# Shaping a minibinder for a bacterial cyclophilin-like fold protein

The binder covers a patch of strands, loops and a short helical stretch on a bacterial cyclophilin-like fold protein. Aromatic rings share this surface with small polar residues and an acidic side chain.

Target sequence: MKRAIFIAIILAFSNLYGSNDMKIYVKANNNTVVFKLNNSTASKELYSQLPLKIKVENYSTNEKIFYPPNKLSTSNTPLANAKNGTLAYYAPWGNVVMFYKDFGTGSGLFELGSVESGKEDIPNLFGTIEITKD

Starting binder, 77 residues: QSLVEELAELFAELAETDRELADIFLEIYEEITGEPAPGTPSEFAEEFKSAFLNDPDFAERFLAYPEVQEVIAKYRQ

Computed backbone of the complex, before any changes:
């Protein structure tokens, strides 16, 4: 009886504090792009800075970038092999990169995650974007 | 405009527009100077151009990299 109640309480706590995927919601101009973050140090540090209201910029012909207020630590963070929809961090410049075409690897390019929805809208992000946890 | 000035402008423009070349140029910049490059594409492009134009040792060492010689061959044809 008491062990069954204790197990039920633990299960209820697990449901309340259950694993939440770290997702970020990037919003601009009636577009919402959702990225699922990996469990890296850099991803956790980006997540901890949200919400953000910040300028998005173009770089090259395949990237939308923004500069988080605080640079990310890249310890325990995998190097990226960037494809269309990859979310990455370029440590030398301290910017977060949303790829909308395939790219590949770079010595300072770390993977933060990938697009879950709205991939086709990444190139349409411009001006000031809002980045939230929900 | 001298060849050195033309190359400085080319490399600065490529640093702002080509991720693969920018990554290569940043790595070479840090190898030569021993210091990290500045933190935005435009800030790096300006710092790079200044170093290339005003530091003959930097320019000579940068141009000696095979990757850089390949860029020059590609963009000056």
């Amino acid at each position: 009886m008491k062990r069954a109640i204790f197990i039920a309480i633990i299960l209820a706590f697990s449901n309340l504090y259950g694993s939440n995927d770290m997702k970020i919601y990037v919003k601009a101009n009636n577009n919402t792009v959702v990225f699922k973050l990996n469990n890296s140090t850099a991803s956790k540090e980006l997540y901890s800075q949200l919400p953000l209201k910040i300028k998005v910029e173009n770089y090259s012909t395949n990237e939308k970038i923004f500069y988080p207020p605080n640079k990310l630590s890249t310890s325990n963070t995998p190097l990226a092999n960037a494809k269309n929809g990859t979310l990455a961090y370029y440590a030398p410049w301290g910017n977060v990169v949303m790829f909308y075409k395939d790219f590949g690897t770079g010595s300072g390019l770390f993977e933060l995650g990938s697009v879950e929805s709205g991939k086709e809208d990444i190139p349409n992000l411009f001006g000031t974007i809002e980045i939230t946890k929900d | 405009q001298s060849l050195v000035e033309e190359l400085a402008e080319l490399f600065a423009e490529l640093a702002e527009t080509d991720r693969e070349l920018a990554d290569i140029f940043l790595e070479i910049y840090e190898e030569i100077t021993g210091e990290p490059a500045p933190g935005t594409p435009s800030e790096f492009a300006e710092e790079f151009k200044s170093a290339f134009l005003n530091d003959p040792d930097f320019a000579e060492r940068f141009l000696a990299y095979p990757e850089v010689q390949e860029v020059i061959a590609k963009y000056r044809q």

All structures and binding outcomes here are computed predictions, not measurements. Each design changes the baseline, meaning the best binder so far, and is compared with it. Residues belong to the binder unless marked as the target's.

## Design 1

Problem: What do Glu16→Val, Arg19→Val and Asp23→Ser do to binding?

Solution: Predicted binding weakens, so the baseline stays. In helix 2, Arg19 forms a salt bridge with target Glu63, and Asp23 hydrogen-bonds to target Tyr90 and Ser107; Glu16 is peripheral. The shorter replacements probably cannot reach those partners, though the variant's placement is uncertain.

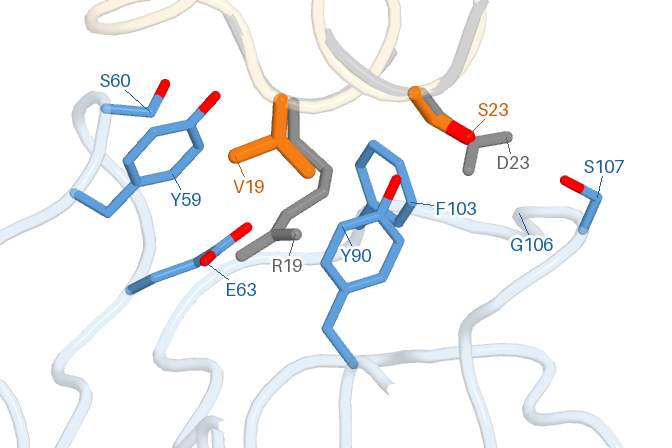
Arg19→Val and Asp23→Ser overlaid on the baseline pose, with old side chains gray, new ones orange, and target residues including Glu63 and Tyr90 blue. Dashes in these pictures mark polar contacts in a single prediction; the discussion ignores those that don't recur across predictions.

## Design 2

Problem: The budget covers only improved binders. Does a design with Glu20→Lys, Leu26→Val and Ala51→Arg qualify?

Solution: It does; predicted binding rises, making this the baseline. Lys20 still rests against target Phe103 and adds a hydrogen bond to target Thr105's backbone. The smaller Val26 keeps target Trp93 while trading target Tyr90 for Pro92, and Phe44 now meets that tryptophan too. Position 51 makes no lasting contact. Either interface change could be responsible.

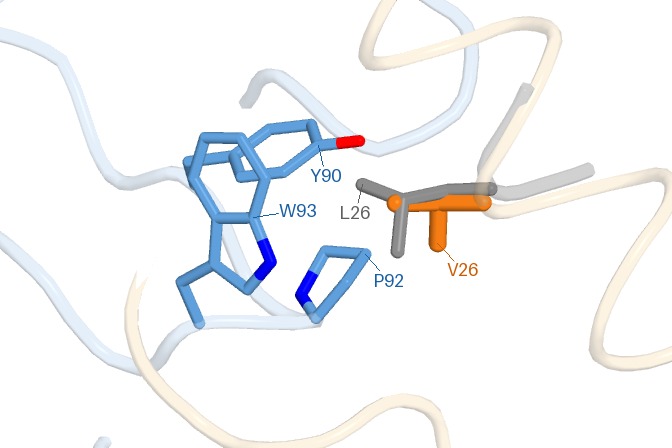
Leu26→Val beside target Tyr90, Pro92 and Trp93.

## Design 3

Problem: Would you expect Lys20→Glu, Asp23→Thr and Gly39→Arg to destabilise the complex?

Solution: No, predicted stability stays about the same, and the baseline stands. Glu20 loses the bond to target Thr105, Thr23 touches target Tyr90 without aspartate's hydrogen bonds, and loop position 39 remains marginal. The contacts do not explain why these losses cost so little.

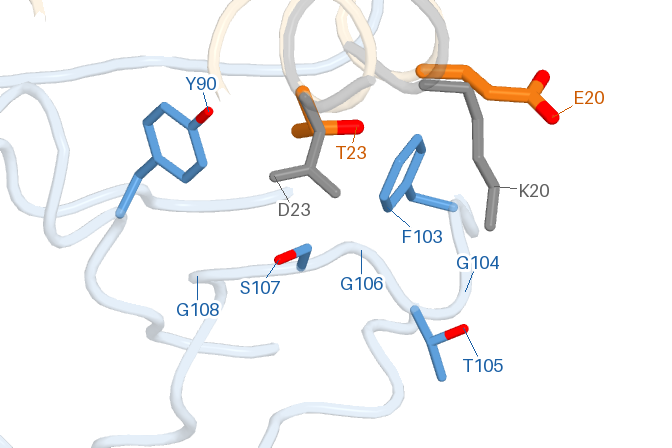
Asp23→Thr and Lys20→Glu near target Tyr90, Phe103 and Ser107.

## Design 4

Problem: Do Glu16→Arg, Thr17→Ser and Pro41→Met strengthen binding?

Solution: Yes, modelled binding strengthens, and all three carry forward. In helix 3, Met41 keeps proline's contacts with target Tyr59 and Trp93 and adds a backbone hydrogen bond to target Tyr67, plausibly using the amide hydrogen that proline lacks. Ser17 retains the backbone bond to target Ser60, while Arg16 only grazes target Tyr59. The individual contributions remain unresolved.

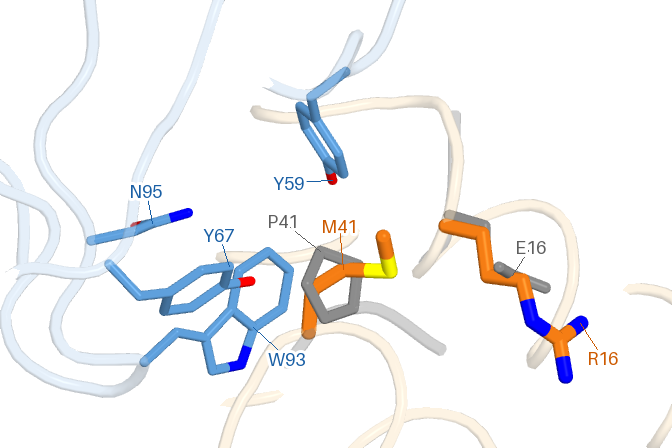
Pro41→Met and Glu16→Arg with target Tyr59, Tyr67 and Trp93.

## Design 5

Problem: If built, would a design with Ser17→Ile, Lys20→Ile and Ala22→Tyr beat the baseline?

Solution: Probably not; it is predicted to fall far short, with no reliable placement. The small Ala22 sits against target Trp93, where tyrosine may not fit. Isoleucine at 20 also cannot reproduce lysine's side-chain bond to target Thr105.

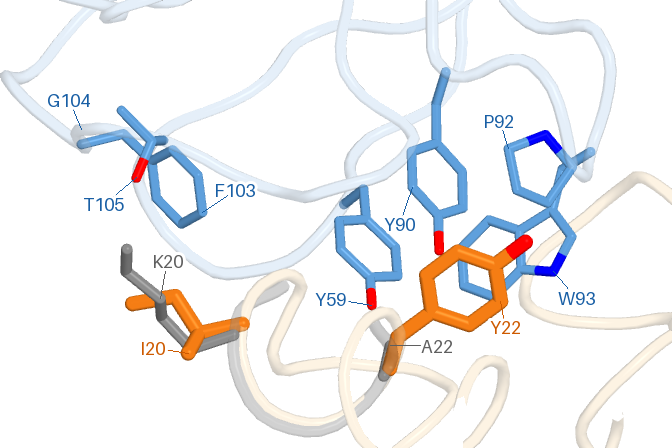
Lys20→Ile and Ala22→Tyr overlaid on the baseline pose near target Trp93 and Phe103.

## Design 6

Problem: What consequence do Val4→Asp, Ala15→Ile and Ile24→Leu have for binding?

Solution: Computed binding becomes stronger, giving a new baseline. In helix 1, Ile15 keeps alanine's backbone bond to target Tyr59 and also reaches target Trp93. Positions 4 and 24 lack steady target contacts, so extra hydrophobic coverage of the ring is a plausible, unproven cause.

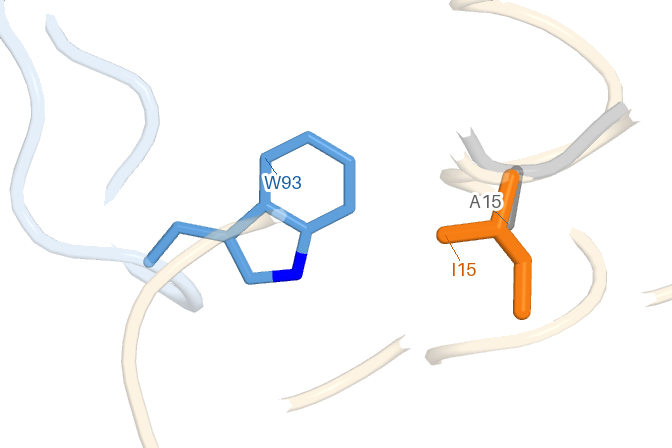
Ala15→Ile beside target Trp93.

## Design 7

Problem: Only improvements get funded. Do Ser17→Asn, Thr40→Ser and Met41→Glu qualify?

Solution: They don't; predicted binding drops sharply. Asn17 and Ser40 preserve contacts with target Ser60 and Tyr67 respectively. Glu41 even adds a hydrogen bond to target Tyr67, but brings negative charge against aromatic rings and near target Glu57. Repulsion and the cost of shedding water may outweigh that bond.

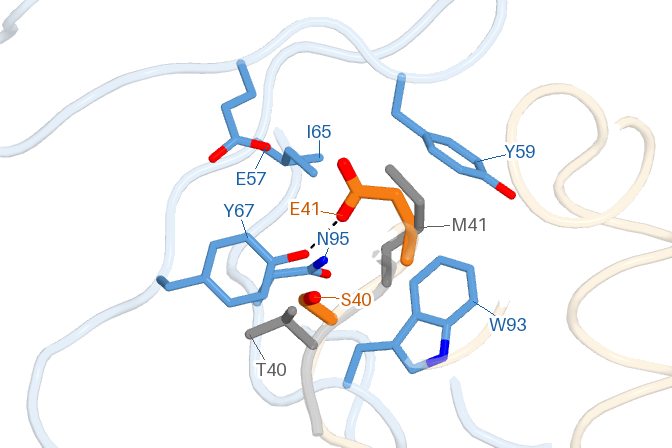
Met41→Glu and Thr40→Ser with target Glu57, Tyr67 and Trp93.

## Design 8

Problem: Would you expect Phe25→Thr, Thr33→Leu and Ser42→Glu to destabilise the complex?

Solution: No, the complex is predicted to be stabilised, and this becomes the baseline. Positions 25 and 33 in helix 2 and 42 in helix 3 have no persistent target contact before or after, so the contacts leave this gain unexplained.

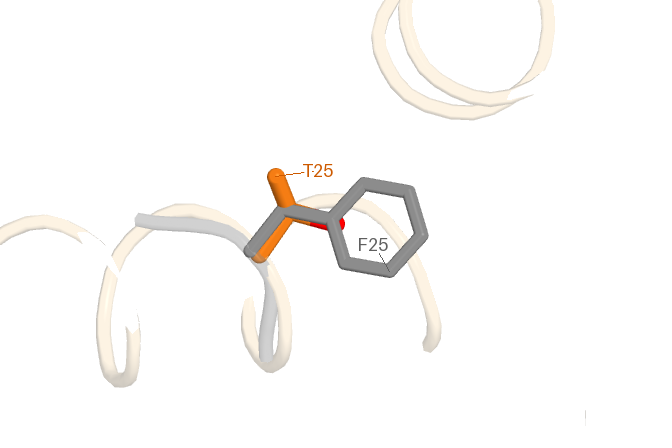
Phe25→Thr, with no target residue near enough to draw.

## Design 9

Problem: Do Ala37→Ile, Gly39→Val and Thr40→Phe strengthen binding?

Solution: No, predicted binding gets much weaker, and the docking is uncertain. In the baseline loop, Thr40 leans on target Tyr67, while Ala37 and Gly39 skim target Pro92. Three bulkier residues may crowd this edge or distort the loop.

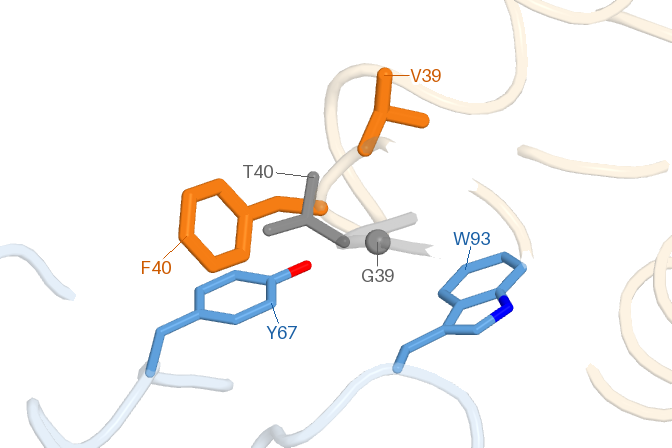
Thr40→Phe and Gly39→Val near target Tyr67 and Trp93.

## Design 10

Problem: Would a binder built with Arg16→Glu, Val26→Leu and Met41→Gln outperform the baseline?

Solution: Probably not; its computed binding falls far short. Gln41 hydrogen-bonds to target Tyr67 but loses methionine's backbone bond there. Positions 16 and 26 keep their contacts, while target Trp93 loses Phe44 and gains Arg19. A polar residue at 41 and altered packing around the tryptophan may both hurt.

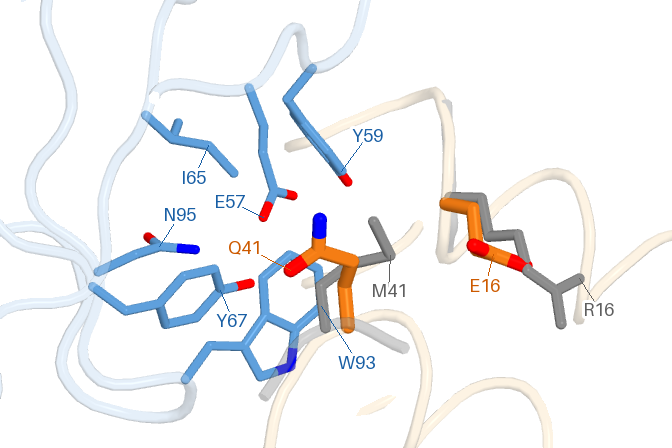
Met41→Gln and Arg16→Glu with target Tyr59, Tyr67 and Trp93.

## Design 11

Problem: How do Ile15→Val, Asp18→Glu and Val26→Thr affect binding?

Solution: Binding is predicted to weaken. Val15 retains isoleucine's contacts, and loop position 18 stays peripheral. Thr26 keeps target Pro92 but loses target Trp93, which Arg19 now touches. Threonine resembles valine in shape, so its hydroxyl may be what suits this nonpolar spot poorly.

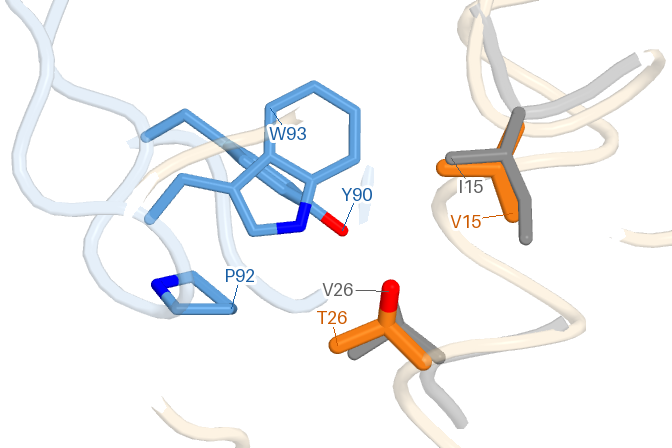
Val26→Thr and Ile15→Val beside target Tyr90, Pro92 and Trp93.

## Design 12

Problem: With money only for stronger binders, do Leu14→Ile, Arg19→Tyr and Glu30→His qualify?

Solution: They don't; modelled binding falls steeply, leaving no dependable pose. Leu14 and Glu30 hardly meet the target, whereas Arg19 lies among target Tyr59, Tyr90 and Phe103 and pairs with target Glu63. Tyrosine cannot supply that positive charge, a likely source of the loss.

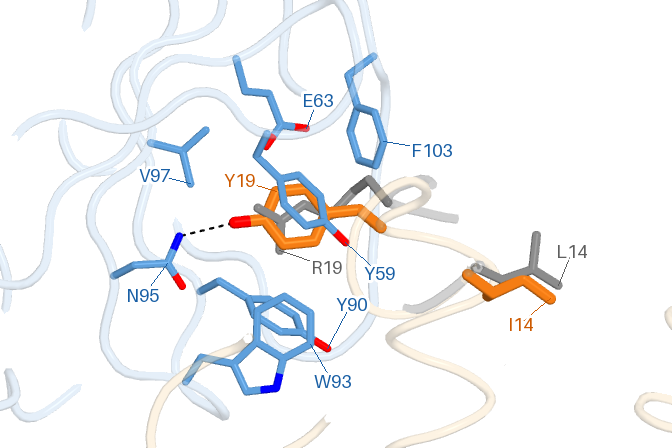
Arg19→Tyr and Leu14→Ile with target Tyr59, Glu63 and Tyr90.

## Design 13

Problem: Should Asp18→Ile, Asp23→Glu and Phe44→Ile destabilise the complex?

Solution: Yes, severe destabilisation is predicted, and the binder's position is unclear. Glutamate keeps Asp23's charge but may be too long to fit beside target Tyr90 and Ser107. Ile44 also removes an aromatic partner of target Trp93, and Ile18 could disturb the loop between helices.

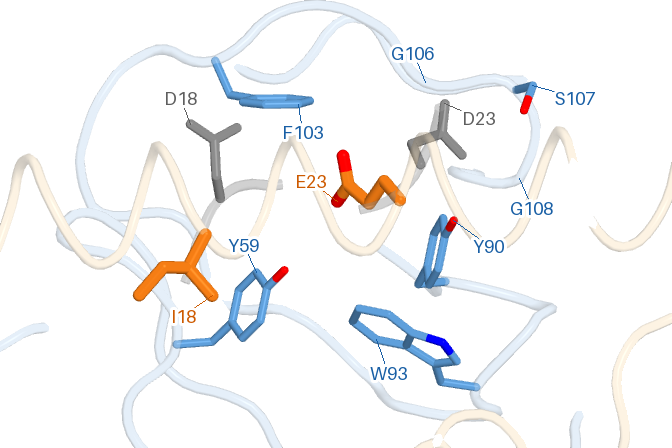
Asp23→Glu and Asp18→Ile overlaid on the baseline pose near target Tyr59, Tyr90 and Ser107.

## Design 14

Problem: Do Arg16→Glu, Glu27→Asp and Gly39→Ala tighten binding?

Solution: No, predicted binding gets much weaker, although Asp27 gains a hydrogen bond to target Ser107. Positions 16 and 39 still touch only lightly, but Glu42 now lies near target Glu57. Charge repulsion or a loop strained by losing glycine could contribute; the contacts do not settle it.

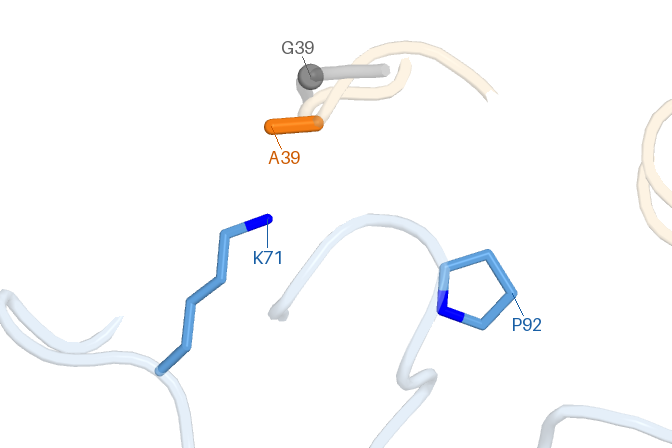
Gly39→Ala beside target Lys71 and Pro92.

## Design 15

Problem: If made, would a design with Arg19→Pro, Met41→Pro and Phe44→Leu beat the baseline?

Solution: Probably not; it is expected to bind far more weakly and cannot be placed reliably. Pro19 cannot form the salt bridge to target Glu63, Pro41 restores a residue that lacked the backbone bond to target Tyr67, and Leu44 offers target Trp93 no ring. These losses may compound.

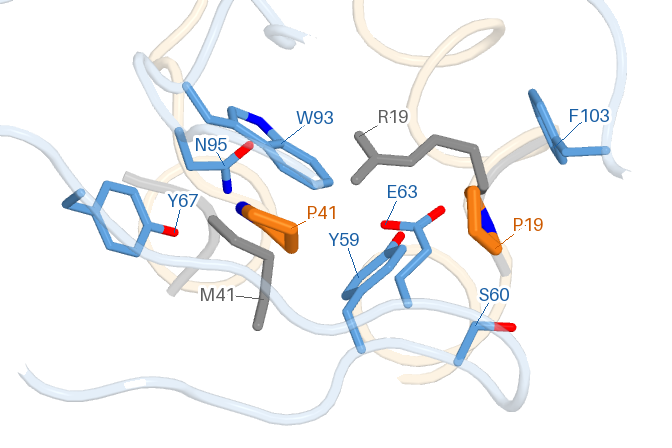
Arg19→Pro and Met41→Pro overlaid on the baseline pose near target Glu63, Tyr67 and Trp93.

## Design 16

Problem: What happens to binding with Lys20→Glu, Asp23→Thr and Thr25→Pro?

Solution: Computed binding becomes much weaker. Positions 20 and 23 lose their hydrogen bonds to target Thr105, Tyr90 and Ser107. Design 3 tolerates those same two changes, which points to Pro25 disrupting helix 2, although that design has a different baseline and its own third change.

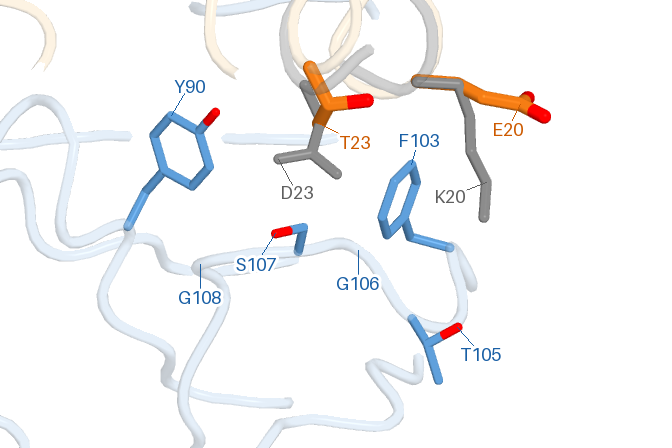
Asp23→Thr and Lys20→Glu with target Tyr90, Thr105 and Ser107.

## Design 17

Problem: Do Ser17→Arg, Val26→Phe and Glu27→Phe earn a place in a budget reserved for improvements?

Solution: They don't; predicted binding goes down greatly. Arg17 keeps the backbone bond to target Ser60, while Phe27 loses a faint contact with target Ser107. Position 26, Ile15 and Phe44 all lose target Trp93, suggesting that the bulky Phe26 pries this hydrophobic cluster apart.

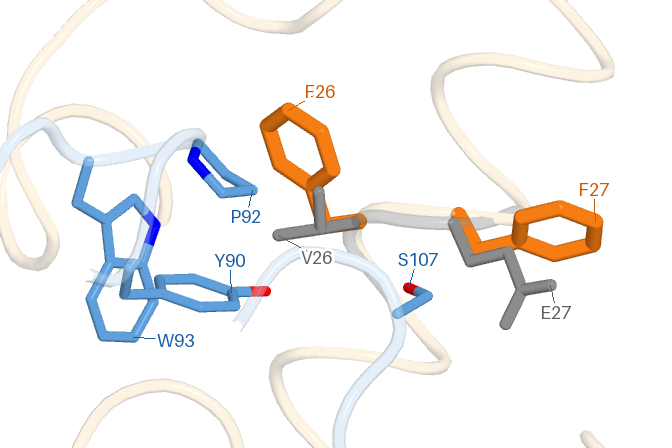
Val26→Phe and Glu27→Phe near target Pro92, Trp93 and Ser107.

## Design 18

Problem: Would you expect Arg19→Phe, Lys20→Tyr and Met41→Gln to destabilise the complex?

Solution: Yes, the modelled complex is far less stable, and its geometry is doubtful. The aromatic replacements remove the charge that pairs with target Glu63 and the amine that bonds to target Thr105. Gln41 may also suit target Tyr59 and Trp93 less well than nonpolar methionine.

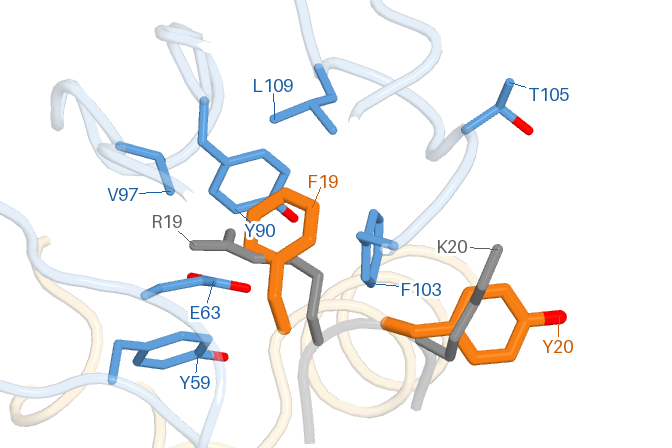
Arg19→Phe and Lys20→Tyr with target Glu63, Phe103 and Thr105.

## Design 19

Problem: Do Ile15→Leu, Arg19→Lys and Lys20→Gly strengthen binding?

Solution: No, predicted binding is far weaker, with no trustworthy pose. Lys19 keeps the charge but lacks arginine's flat guanidinium group, which may fit better between target Glu63 and the nearby rings. Gly20 removes the side chain touching target Phe103 and may loosen the helix, while Leu15 reshapes a partner of target Trp93.

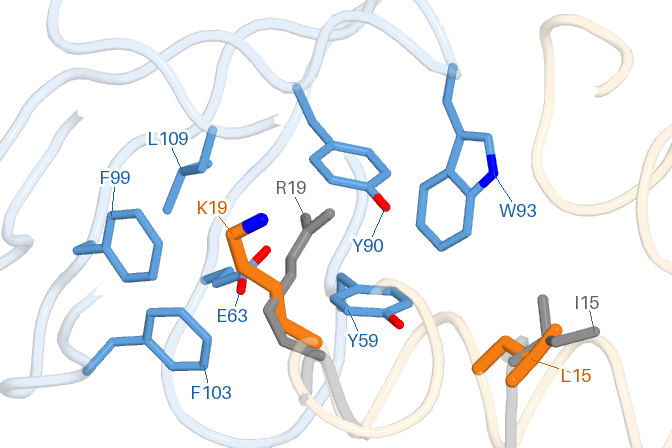
Arg19→Lys and Ile15→Leu overlaid on the baseline pose near target Glu63, Trp93 and Phe103.

## What the predictions favor

Design 8 is the overall best and is predicted to bind far better than the start. It combines the changes from designs 2, 4, 6 and 8.

Final sequence: QSLDEELAELFAELIRSDRKLADLTVEIYEEILGEPAPGTMEEFAEEFKSRFLNDPDFAERFLAYPEVQEVIAKYRQ

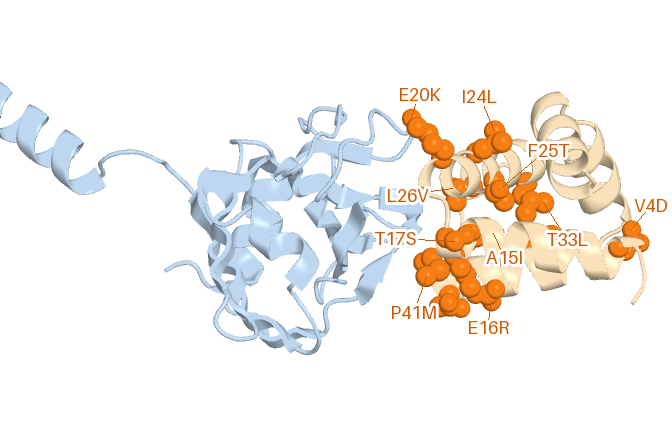
The final complex, with the target pale blue, the binder pale orange and side chains that differ from the start as orange spheres.

Because the changes come in groups, preferences at single positions are inferences. The predictions favor a snug hydrophobic cluster around target Trp93: Ile15, small Ala22, compact Val26, flexible Met41 and aromatic Phe44. Backbone hydrogen bonds from positions 15, 17 and 41 reach target Tyr59, Ser60 and Tyr67, with Thr40 also resting on the last.

Alongside that cluster, they favor Arg19 paired with target Glu63; every design replacing it fares worse, even with lysine. Lys20 and Asp23 supply hydrogen bonds to the target loop around Thr105 and Ser107, though design 3 suggests some latitude there.

The predictions argue against bulky rings at 22 and 26, polar residues at 26 and 41, negative charge near target Glu57, crowding across loop positions 37 to 40, and proline within helix 2.